The target is a putative quinol monooxygenase from Solirubrobacterales, or possibly one domain of it, with the sequence: MTPSAQVVVTAIVNVKPEARDEALAALTTGIEGTHGEEGCIAYALHEDTNQPARFVIVEKWATQAALEAHGQADHLKAMFAVVGPLLTEPPTIVFTQPLPVGDEDKSTI

The binder is a nanobody of 124 residues, which starts as: QVQLVESGGGLVQAGGSLTLSCVASGRNRYFLQRGWFRQAPGKEREFVAAINFVLGRTNYADSVKGRFTISRDDAKNTVYLQMNSLKPEETAVYYCAAAGGFSGSSSESDYDYWGQGTQVTVSS

Co-folded model of the target and the binder:
């Protein structure tokens, strides 16, 4: 793995069901800021089809340094300040490296 | 609004042990980065220890490595600082801190929320 290898992140954000629309608005604003960050290759919001207000964000960053800069961004902090009170549990955030097995065209995102 | 409340400070003999606690409460209590700092009389506030929940990393000032341990209890939104083999020069007000992001940094400027502090006095 090279020192500047891409980083893929999965974040699960469980929000109180009654606060779904409020949380979605805050997430949308934070994501719009995130898409402007240098090194943000992807930052894609999803919702669990069986559990409203269980959000999943799939992220891809060009470098570890870009991800670390994202962690200090004002728009990220502002987003957590709004979403934090709406959470039912702490967020789950998993940092990953690719394990490219099988068909190369299908084993990377 | 967020409140960080330290407890567990007090008077202890040199060589002794003390456990500090920091409870986070209020609307935004799920922080990804927590830390401890201390300020002795007449000195600048200095970093002691930090725990980053996202990266699973702890970080310690060189002066406390091997003697202090930071840990967390998620169910109680509480972070602990176990201080062993205490020295008189570690007499200070100890502050807990939390960040709105996830830097893992030892820099005071990376922390957005601060407690009021708890006094630790180490007698010779």
């Amino acid at each position: 793995m090279t020192p500047s290898a891409q980083v893929v992140v999965t974040a699960i954000v469980n929000v109180k069901p009654e606060a779904r629309d409020e949380a979605l608005a805050a997430l949308t604003t934070g994501i719009e800021g995130t898409h402007g960050e240098e090194g943000c290759i992807a930052y894609a919001l999803h919702e669990d089809t069986n559990q409203p207000a269980r959000f999943v964000i799939v992220e891809k960053w060009a470098t570890q340094a870009a991800l670390e800069a994202h962690g200090q961004a004002d728009h990220l902090k502002a987003m957590f300040a709004v979403v934090g009170p709406l959470l039912t549990e702490p967020p789950t955030i998993v940092f990953t490296q690719p394990l490219p097995v099988g068909d190369e065209d299908k084993s990377t995102i | 609004q967020v409140q960080l409340v330290e407890s567990g400070g007090g008077l202890v003999q040199a060589g002794g042990s003390l456990t500090l606690s920091c409870v986070a409460s209020g609307r935004n209590r799920y922080f990804l980065q927590r830390g401890w700092f201390r300020q002795a009389p007449g000195k600048e506030r200095e970093f002691v220890a930090a725990i980053n929940f996202v990266l699973g990393r702890t970080n310690y000032a060189d002066s406390v490595k091997g003697r202090f341990t930071i840990s967390r209890d998620d169910a109680k939104n509480t972070v602990y600082l176990q201080m062993n083999s205490l020295k008189p020069e570690e007499t200070a007000v100890y502050y807990c801190a939390a960040a709105g992001g996830f830097s893992g940094s030892s820099s005071e400027s990376d922390y957005d929320y601060w407690g009021q502090g708890t006094q630790v006095t180490v007698s010779s």

The site is built from a helical stretch of the target between Gln64 and Pro85, the loop from Leu87 to Pro91, and the strand residues Ile93 and Phe95. At the outset, the binder's CDR1 lies against Phe80, Gly84, Pro85 and the loop, its CDR2 covers the strand, and its CDR3 meets His70, Gly71, Gln72, Leu76 and Lys77. Residues are numbered sequentially along each chain, without an antibody numbering scheme. All structures and outcomes here are computed rather than measured, so real binding may differ. Each step makes substitutions in the binder and is compared with the baseline, the best design up to that point.

The first step puts tryptophan in place of Arg27 in CDR1, and the modelled interface deteriorates. Arginine rests against the target's Pro85, whereas the tryptophan cannot be placed with confidence. A broad, rigid ring may fit here less easily than a flexible chain. The starting design remains the baseline.

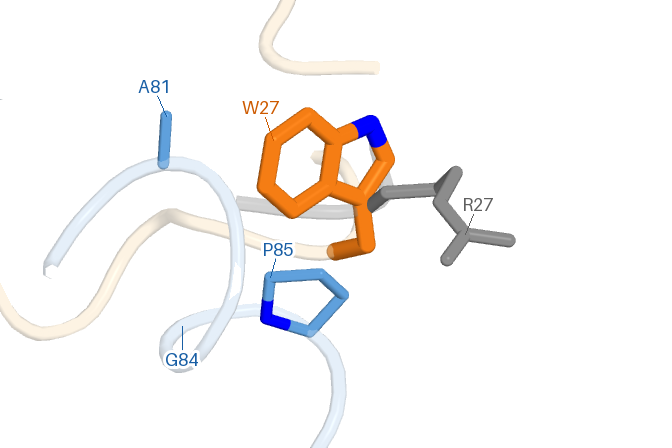
Tryptophan in place of Arg27 near the target's Ala81, Gly84 and Pro85, with the old side chain gray, the new one orange and target residues blue, as in all the close-ups. Each close-up shows one of several predicted models, with close polar atoms joined by dashes; the description keeps to bonds found in a majority of the models.

With alanine in place of Gly100 and tyrosine in place of Phe102, both in CDR3, the modelled interface is about unchanged. Alanine, like glycine, only grazes the target's Lys77 and Phe80. Tyrosine keeps the phenylalanine's contacts with Gly71 and Leu76 and its backbone hydrogen bond to Gly71, and now forms a hydrogen bond to His70. Elsewhere, the binder's Asp112 loses its salt bridge to Lys77, and its Arg27 comes near the target's similarly charged Lys16. Gains and losses may cancel, and neither substitution is kept.

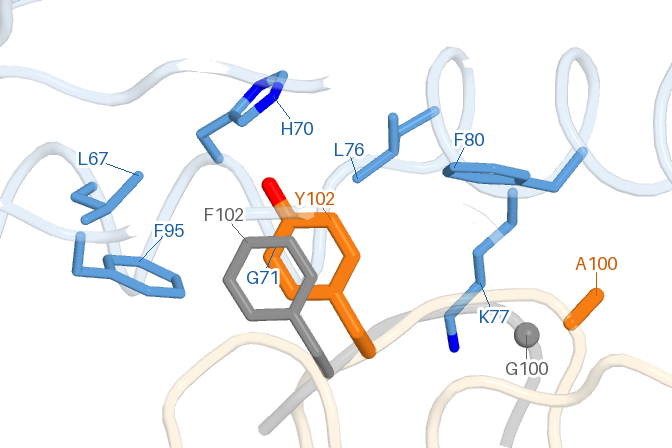
Tyrosine in place of Phe102 and alanine in place of Gly100, with the target's His70, Gly71, Leu76, Lys77 and Phe80.

Serine in place of Asp110, in CDR3, improves the modelled interface greatly. The aspartate hardly reaches the target's Gln72 and Lys77, but serine forms a hydrogen bond to Gln72 and a backbone hydrogen bond to Lys77. The binder's Ser103 exchanges simple contact with Gln72 for hydrogen bonds to the backbone of Gly71 and Gln72, and its Tyr30 gains contact with Thr88. A small, neutral side chain probably lets the loop settle closer than a carboxylate, which is costly to strip of water. Ser110 enters the baseline.

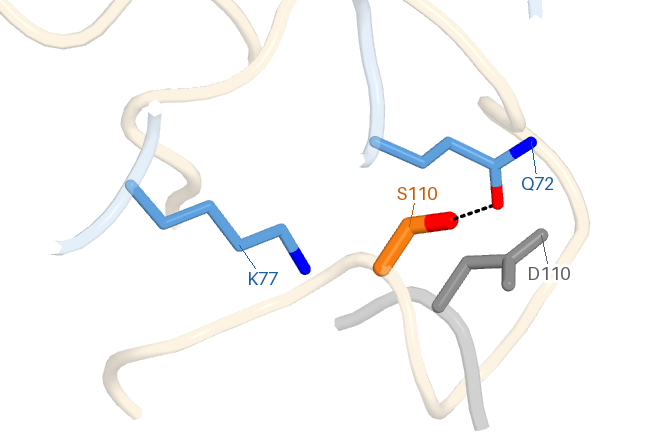
Serine in place of Asp110, beside the target's Gln72 and Lys77.

The next step combines arginine in place of Leu55, in CDR2, with leucine in place of Gly100, and the modelled interface improves. Arginine lies against the target's Phe95 as leucine did. At position 100, where glycine only brushed Phe80, leucine fits against Lys77, Phe80 and Ala81, a surface whose ring, methyl group and lysine carbon chain suit a nonpolar partner. In CDR1, Asn28 gains a hydrogen bond to the Phe80 backbone, while Tyr30 leaves Thr88 and Leu32 leaves Pro91. The new packing is a plausible cause, but the two substitutions cannot be credited separately. Both are carried forward.

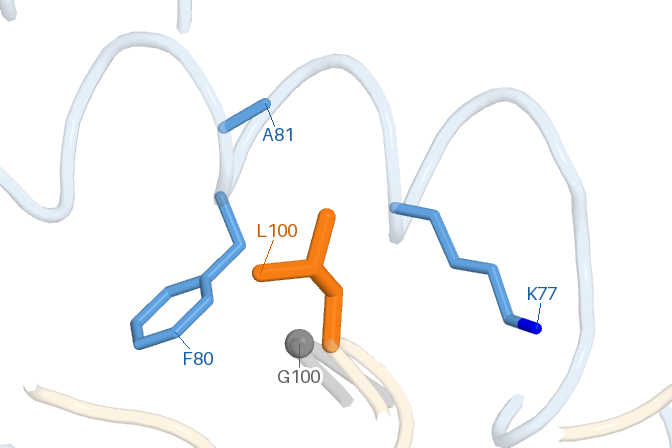
Leucine in place of Gly100, with the target's Lys77, Phe80 and Ala81.

When glutamine stands in place of Ser110, the modelled interface deteriorates sharply. The backbone hydrogen bond to the target's Lys77 survives, but the longer side chain merely leans on Gln72 where serine formed a hydrogen bond. Polarity alone seems insufficient at this position, and serine stays.

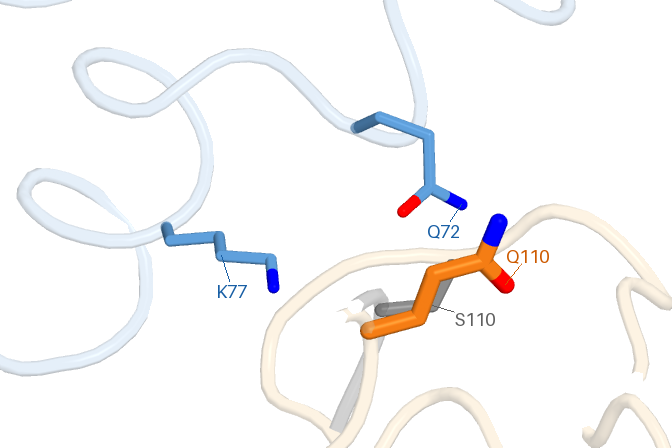
Glutamine in place of Ser110, next to the target's Gln72 and Lys77.

Glycine in place of Phe102 causes a large deterioration of the modelled interface. In the baseline, this phenylalanine nestles among the target's Leu67, His70, Gly71, Leu76 and Phe95, with its backbone hydrogen-bonded to that of Gly71. The glycine variant has no reliable placement. Removing the ring presumably empties a largely nonpolar pocket and loosens the loop, so Phe102 is retained.

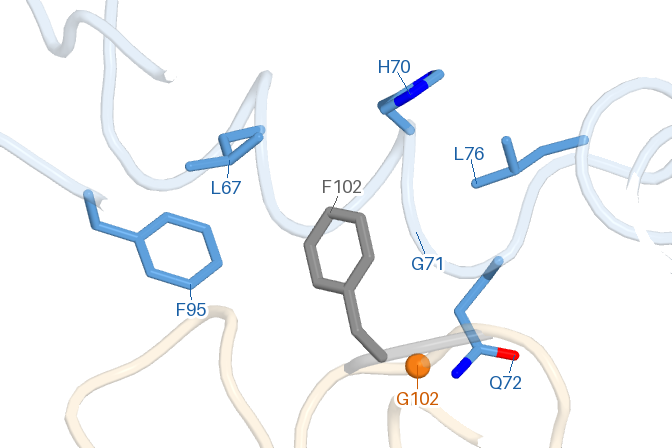
Glycine in place of Phe102, among the target's Leu67, His70, Gly71, Leu76 and Phe95.

Isoleucine in place of Asn28, in CDR1, leaves the modelled interface much as it was. Asparagine forms a hydrogen bond to the backbone of the target's Phe80 and touches Gly84 and Pro85, whereas isoleucine keeps only the Pro85 contact. Either the hydrogen bond contributes little or nonpolar contact with the proline makes up for it. The baseline keeps asparagine.

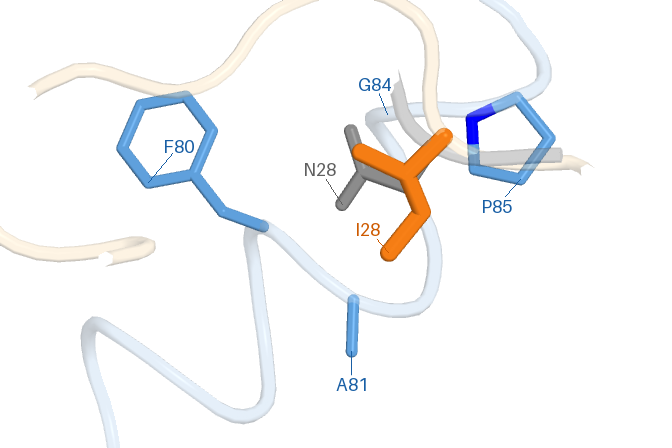
Isoleucine in place of Asn28, near the target's Phe80, Gly84 and Pro85.

With asparagine in place of Phe102 and threonine in place of Ser110, the modelled interface deteriorates severely. The prediction no longer settles on an arrangement, so neither the packing around position 102 nor the hydrogen bonds from position 110 can be followed. Loss of the ring is a likely cause, and the effect of threonine's extra methyl group cannot be separated from it. The pair is dropped.

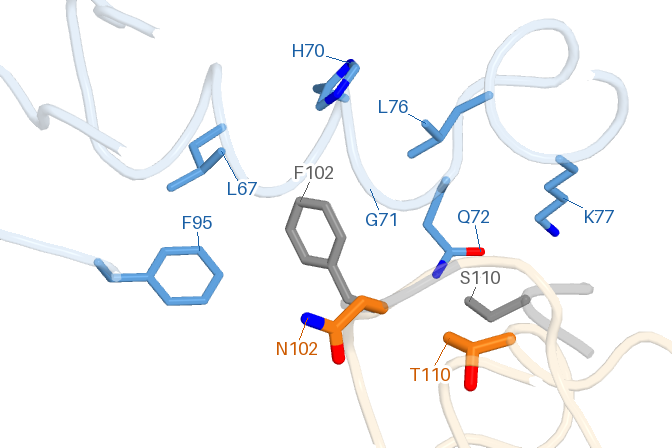
Asparagine in place of Phe102 and threonine in place of Ser110, with the target's His70, Gly71, Gln72, Leu76 and Lys77.

Valine in place of Arg27 together with proline in place of Ser103 makes the modelled interface deteriorate greatly. Valine does not maintain the contact with the target's Pro85. Ser103, in CDR3, forms hydrogen bonds to the backbone of Glu68, Gly71 and Gln72, but proline, which has neither a hydroxyl nor an amide hydrogen, only touches Glu68. The binder shifts, bringing its Tyr30 onto Gly84 and Pro91 and its Phe31 onto Phe80. Meanwhile Asn28 and Leu32 lose their hold on Phe80, and Phe102 parts from His70. The missing hydrogen bonds could explain the shift, though valine may contribute, and the baseline stands.

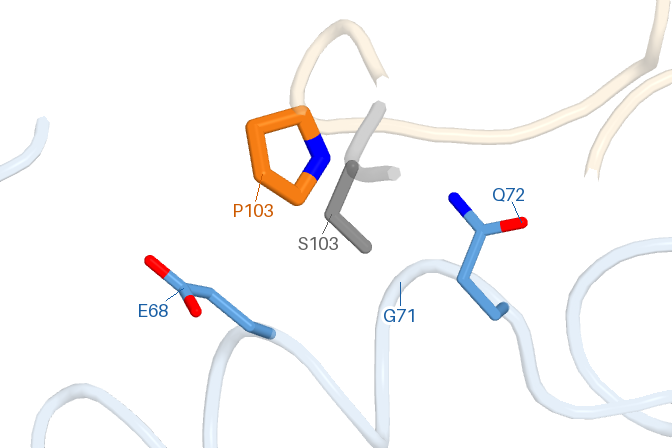
Proline in place of Ser103, beside the target's Glu68, Gly71 and Gln72.

The following step puts serine in place of Arg55 and lysine in place of Ser103, and the modelled interface deteriorates steeply. Arg55 had covered the target's Phe95 and Ser103 had bonded to the helix backbone, but the variant's position is too uncertain to assign new contacts. Serine may be too short to reach Phe95, and lysine too long to sit so near the helix. Neither is adopted.

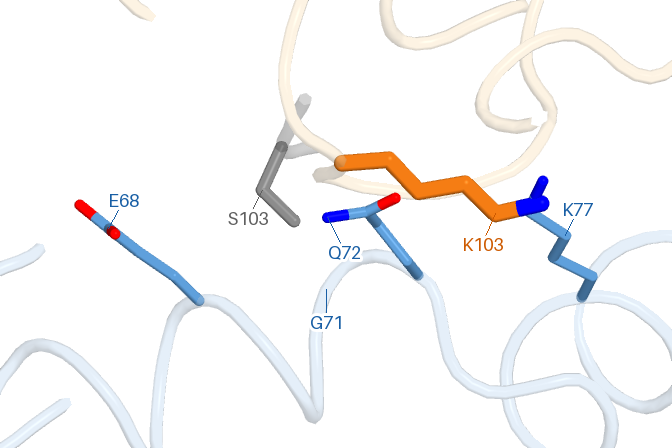
Lysine in place of Ser103, laid onto the baseline's pose near the target's Glu68, Gly71, Gln72 and Lys77.

Lysine in place of Ser103, now paired with methionine in place of Asp112 in CDR3, again brings a large deterioration of the modelled interface. No dependable arrangement emerges. Besides removing the serine hydroxyl, this pair removes the negative charge that forms a salt bridge with the target's Lys77. Lysine is common to this step and the previous one, which casts suspicion on it without isolating its effect. The baseline is unaltered.

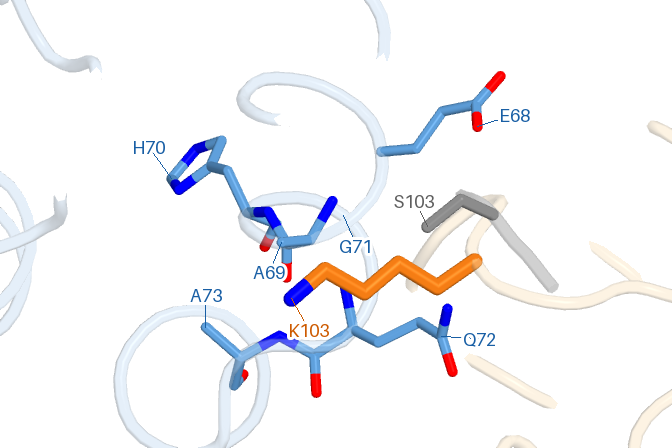
Lysine in place of Ser103, overlaid on the baseline's pose beside the target's residues from Glu68 to Ala73.

For tyrosine in place of Phe31 in CDR1 and histidine in place of Tyr111 in CDR3, the modelled interface deteriorates markedly. The original residues only skim the target, at Phe80 and Lys77 respectively, and neither replacement keeps a lasting contact. The binder's Ser103 gains a hydrogen bond to Gln72, but Leu100 loses Phe80, and Phe102 loses Leu67 and His70. One or both of the original aromatic residues may therefore help shape the loops that do the binding. Both are retained.

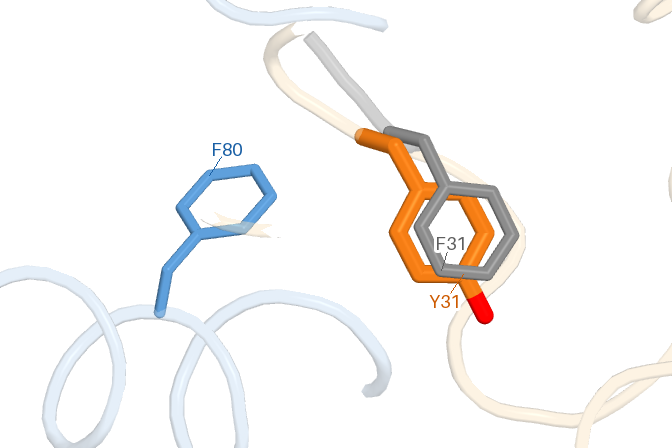
Tyrosine in place of Phe31, near the target's Phe80.

Serine in place of Leu100 with proline in place of Phe102 makes the modelled interface deteriorate heavily. The variant has no trustworthy placement. It lacks both the leucine that covered the target's Lys77, Phe80 and Ala81 and the ring that sat beside Leu76, and proline cannot donate a backbone hydrogen bond. How the damage divides between the positions is unknown, and the pair is discarded.

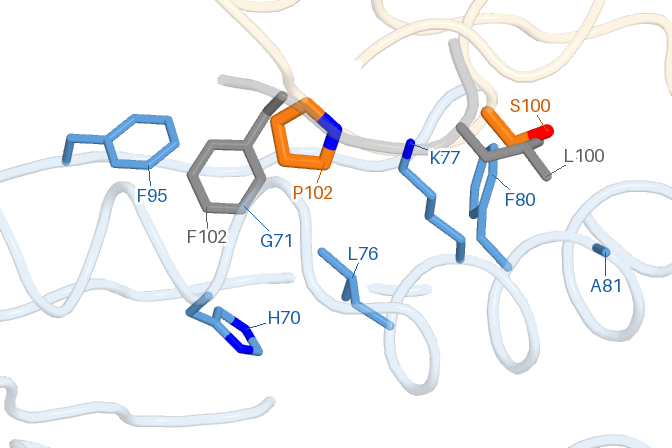
Proline in place of Phe102 and serine in place of Leu100, laid onto the baseline's pose with the target's His70, Gly71, Leu76, Lys77, Phe80 and Ala81.

Taken alone, asparagine in place of Phe102 makes the modelled interface deteriorate greatly. Again the binder cannot be positioned with confidence. A small polar amide is probably a poor match for the target's Leu67, Leu76 and Phe95. This substitution is thus sufficient to account for the earlier result with threonine at position 110, and phenylalanine stays.

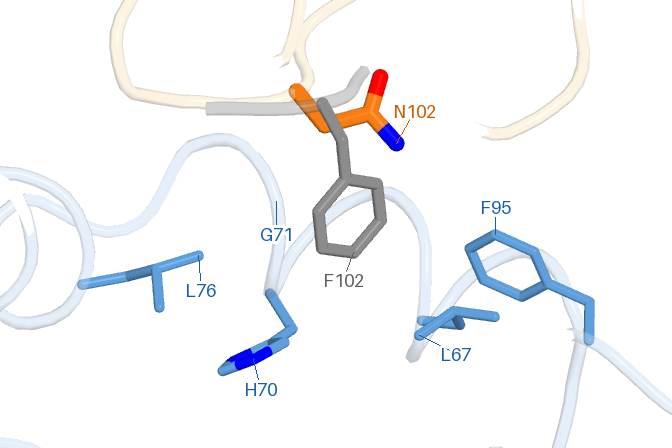
Asparagine in place of Phe102, surrounded by the target's Leu67, His70, Gly71, Leu76 and Phe95.

With histidine in place of Ser109 and arginine in place of Ser110, both in CDR3, there is a large deterioration of the modelled interface. Histidine loses the serine's marginal contact with the target's Lys77. Arginine lies along Gln72 and preserves the hydrogen bonds to Gln72 and Lys77, so those bonds are evidently not enough. The binder's Asn28 loses its bond to the Phe80 backbone, and Asp112 no longer lies snugly against Lys77. Added bulk, or positive charge near the lysine, may be responsible. Both serines remain.

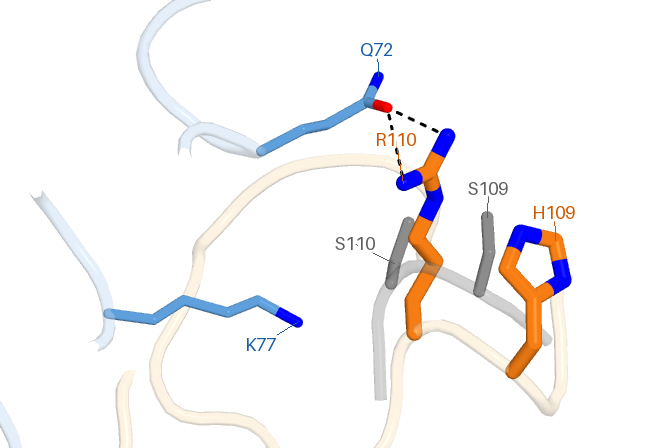
Arginine in place of Ser110 and histidine in place of Ser109, with the target's Gln72 and Lys77.

Leucine in place of Asp112 makes the modelled interface deteriorate sharply. Aspartate both touches the target's Lys77 and pairs with its charge, while the leucine variant finds no well-defined position. Since the two side chains are similar in size, the carboxylate is probably what matters. Asp112 is kept.

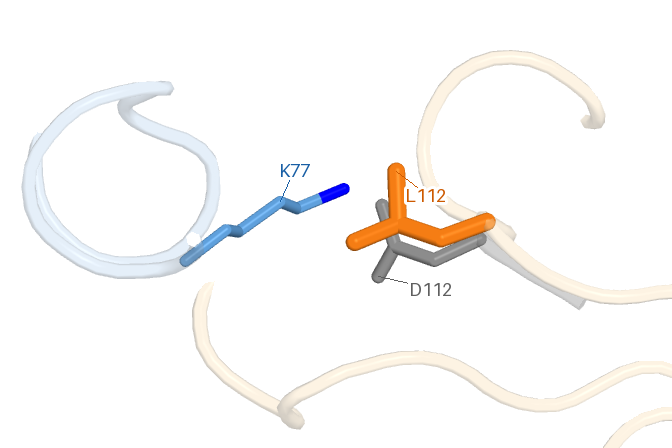
Leucine in place of Asp112, overlaid on the baseline's pose next to the target's Lys77.

When glutamine is put in place of Leu100, the modelled interface deteriorates. Glutamine still reaches the target's Lys77 and Phe80 but misses Ala81, and it brings a polar amide to a mostly nonpolar patch. This single substitution suggests that leucine's shape and hydrophobicity are useful here, and leucine stays.

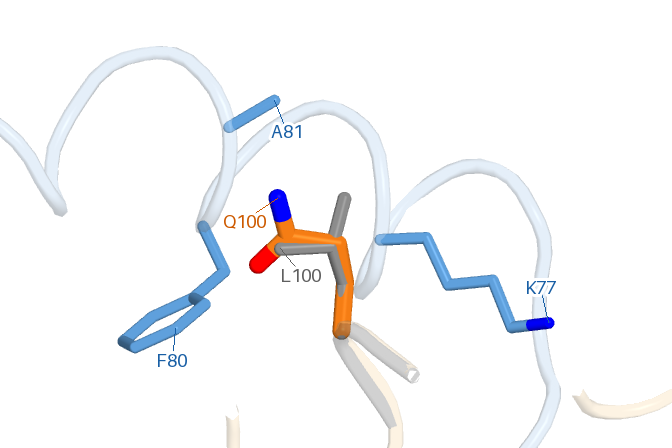
Glutamine in place of Leu100, against the target's Lys77, Phe80 and Ala81.

Lysine in place of Arg29, in CDR1, improves the modelled interface. Neither residue holds a persistent contact with the target, and both are positively charged, so direct contacts do not explain the gain. Lys29 joins the baseline.

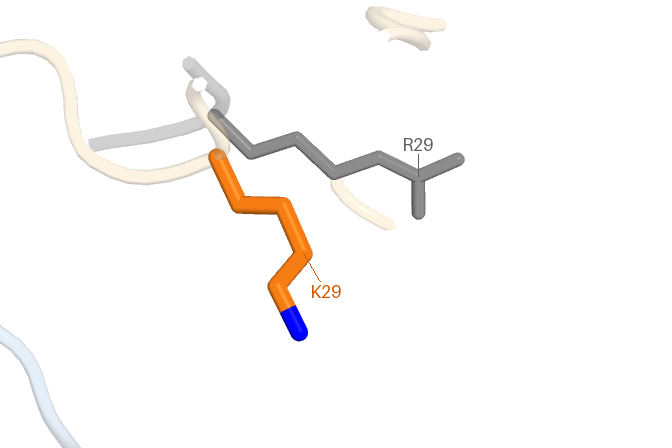
Lysine in place of Arg29, with no target residue close enough to be drawn.

This design is the best overall, and its modelled interface is confidently placed and greatly improved over the start. It carries Lys29, Arg55, Leu100 and Ser110, and its sequence is: QVQLVESGGGLVQAGGSLTLSCVASGRNKYFLQRGWFRQAPGKEREFVAAINFVRGRTNYADSVKGRFTISRDDAKNTVYLQMNSLKPEETAVYYCAAALGFSGSSSESSYDYWGQGTQVTVSS

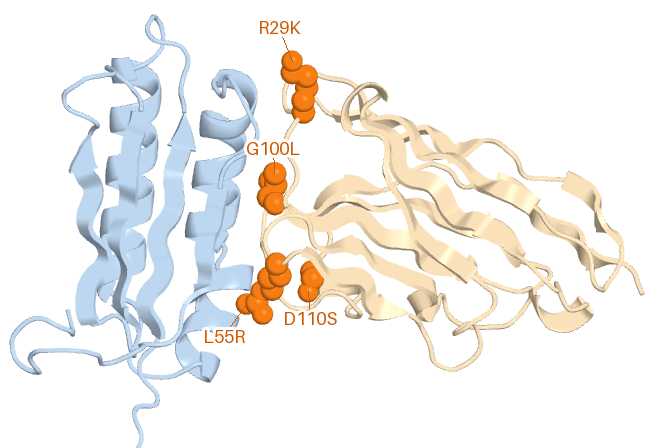
The whole final complex, with the target pale blue, the binder pale orange and the side chains that differ from the start shown as orange spheres.

The predictions favor a binder whose CDR3 grips the target's helical stretch with both nonpolar and polar groups. Position 102 calls for an aromatic ring among Leu67, His70, Gly71, Leu76 and Phe95, with phenylalanine retained and tyrosine apparently tolerated. Position 100 suits a nonpolar side chain such as leucine over Lys77, Phe80 and Ala81. Position 112 is best left acidic, opposite Lys77. Small, neutral serine is favored at 110, where a backbone hydrogen bond to Lys77 persists in the final design. It also appears to suit 103, against the backbone of Glu68 and Gly71, although that position was only changed alongside others.

Around this core, the binder's Val54 and Arg55 cover the target's strand, and in the final model Arg55 also forms a salt bridge with Glu68. In CDR1, Arg27 and Asn28 meet Pro85, Tyr30 lies along the loop from Leu87 to Pro91, and Leu32 touches Phe80. Position 28 accepts isoleucine, and lysine is preferred to arginine at 29 for reasons that remain unclear. The predictions argue against glycine or asparagine at 102, glutamine at 100, aspartate or a long side chain at 110, a nonpolar residue at 112 and tryptophan at 27. They also counsel care with Phe31 and Tyr111, which scarcely meet the target yet whose joint replacement is costly.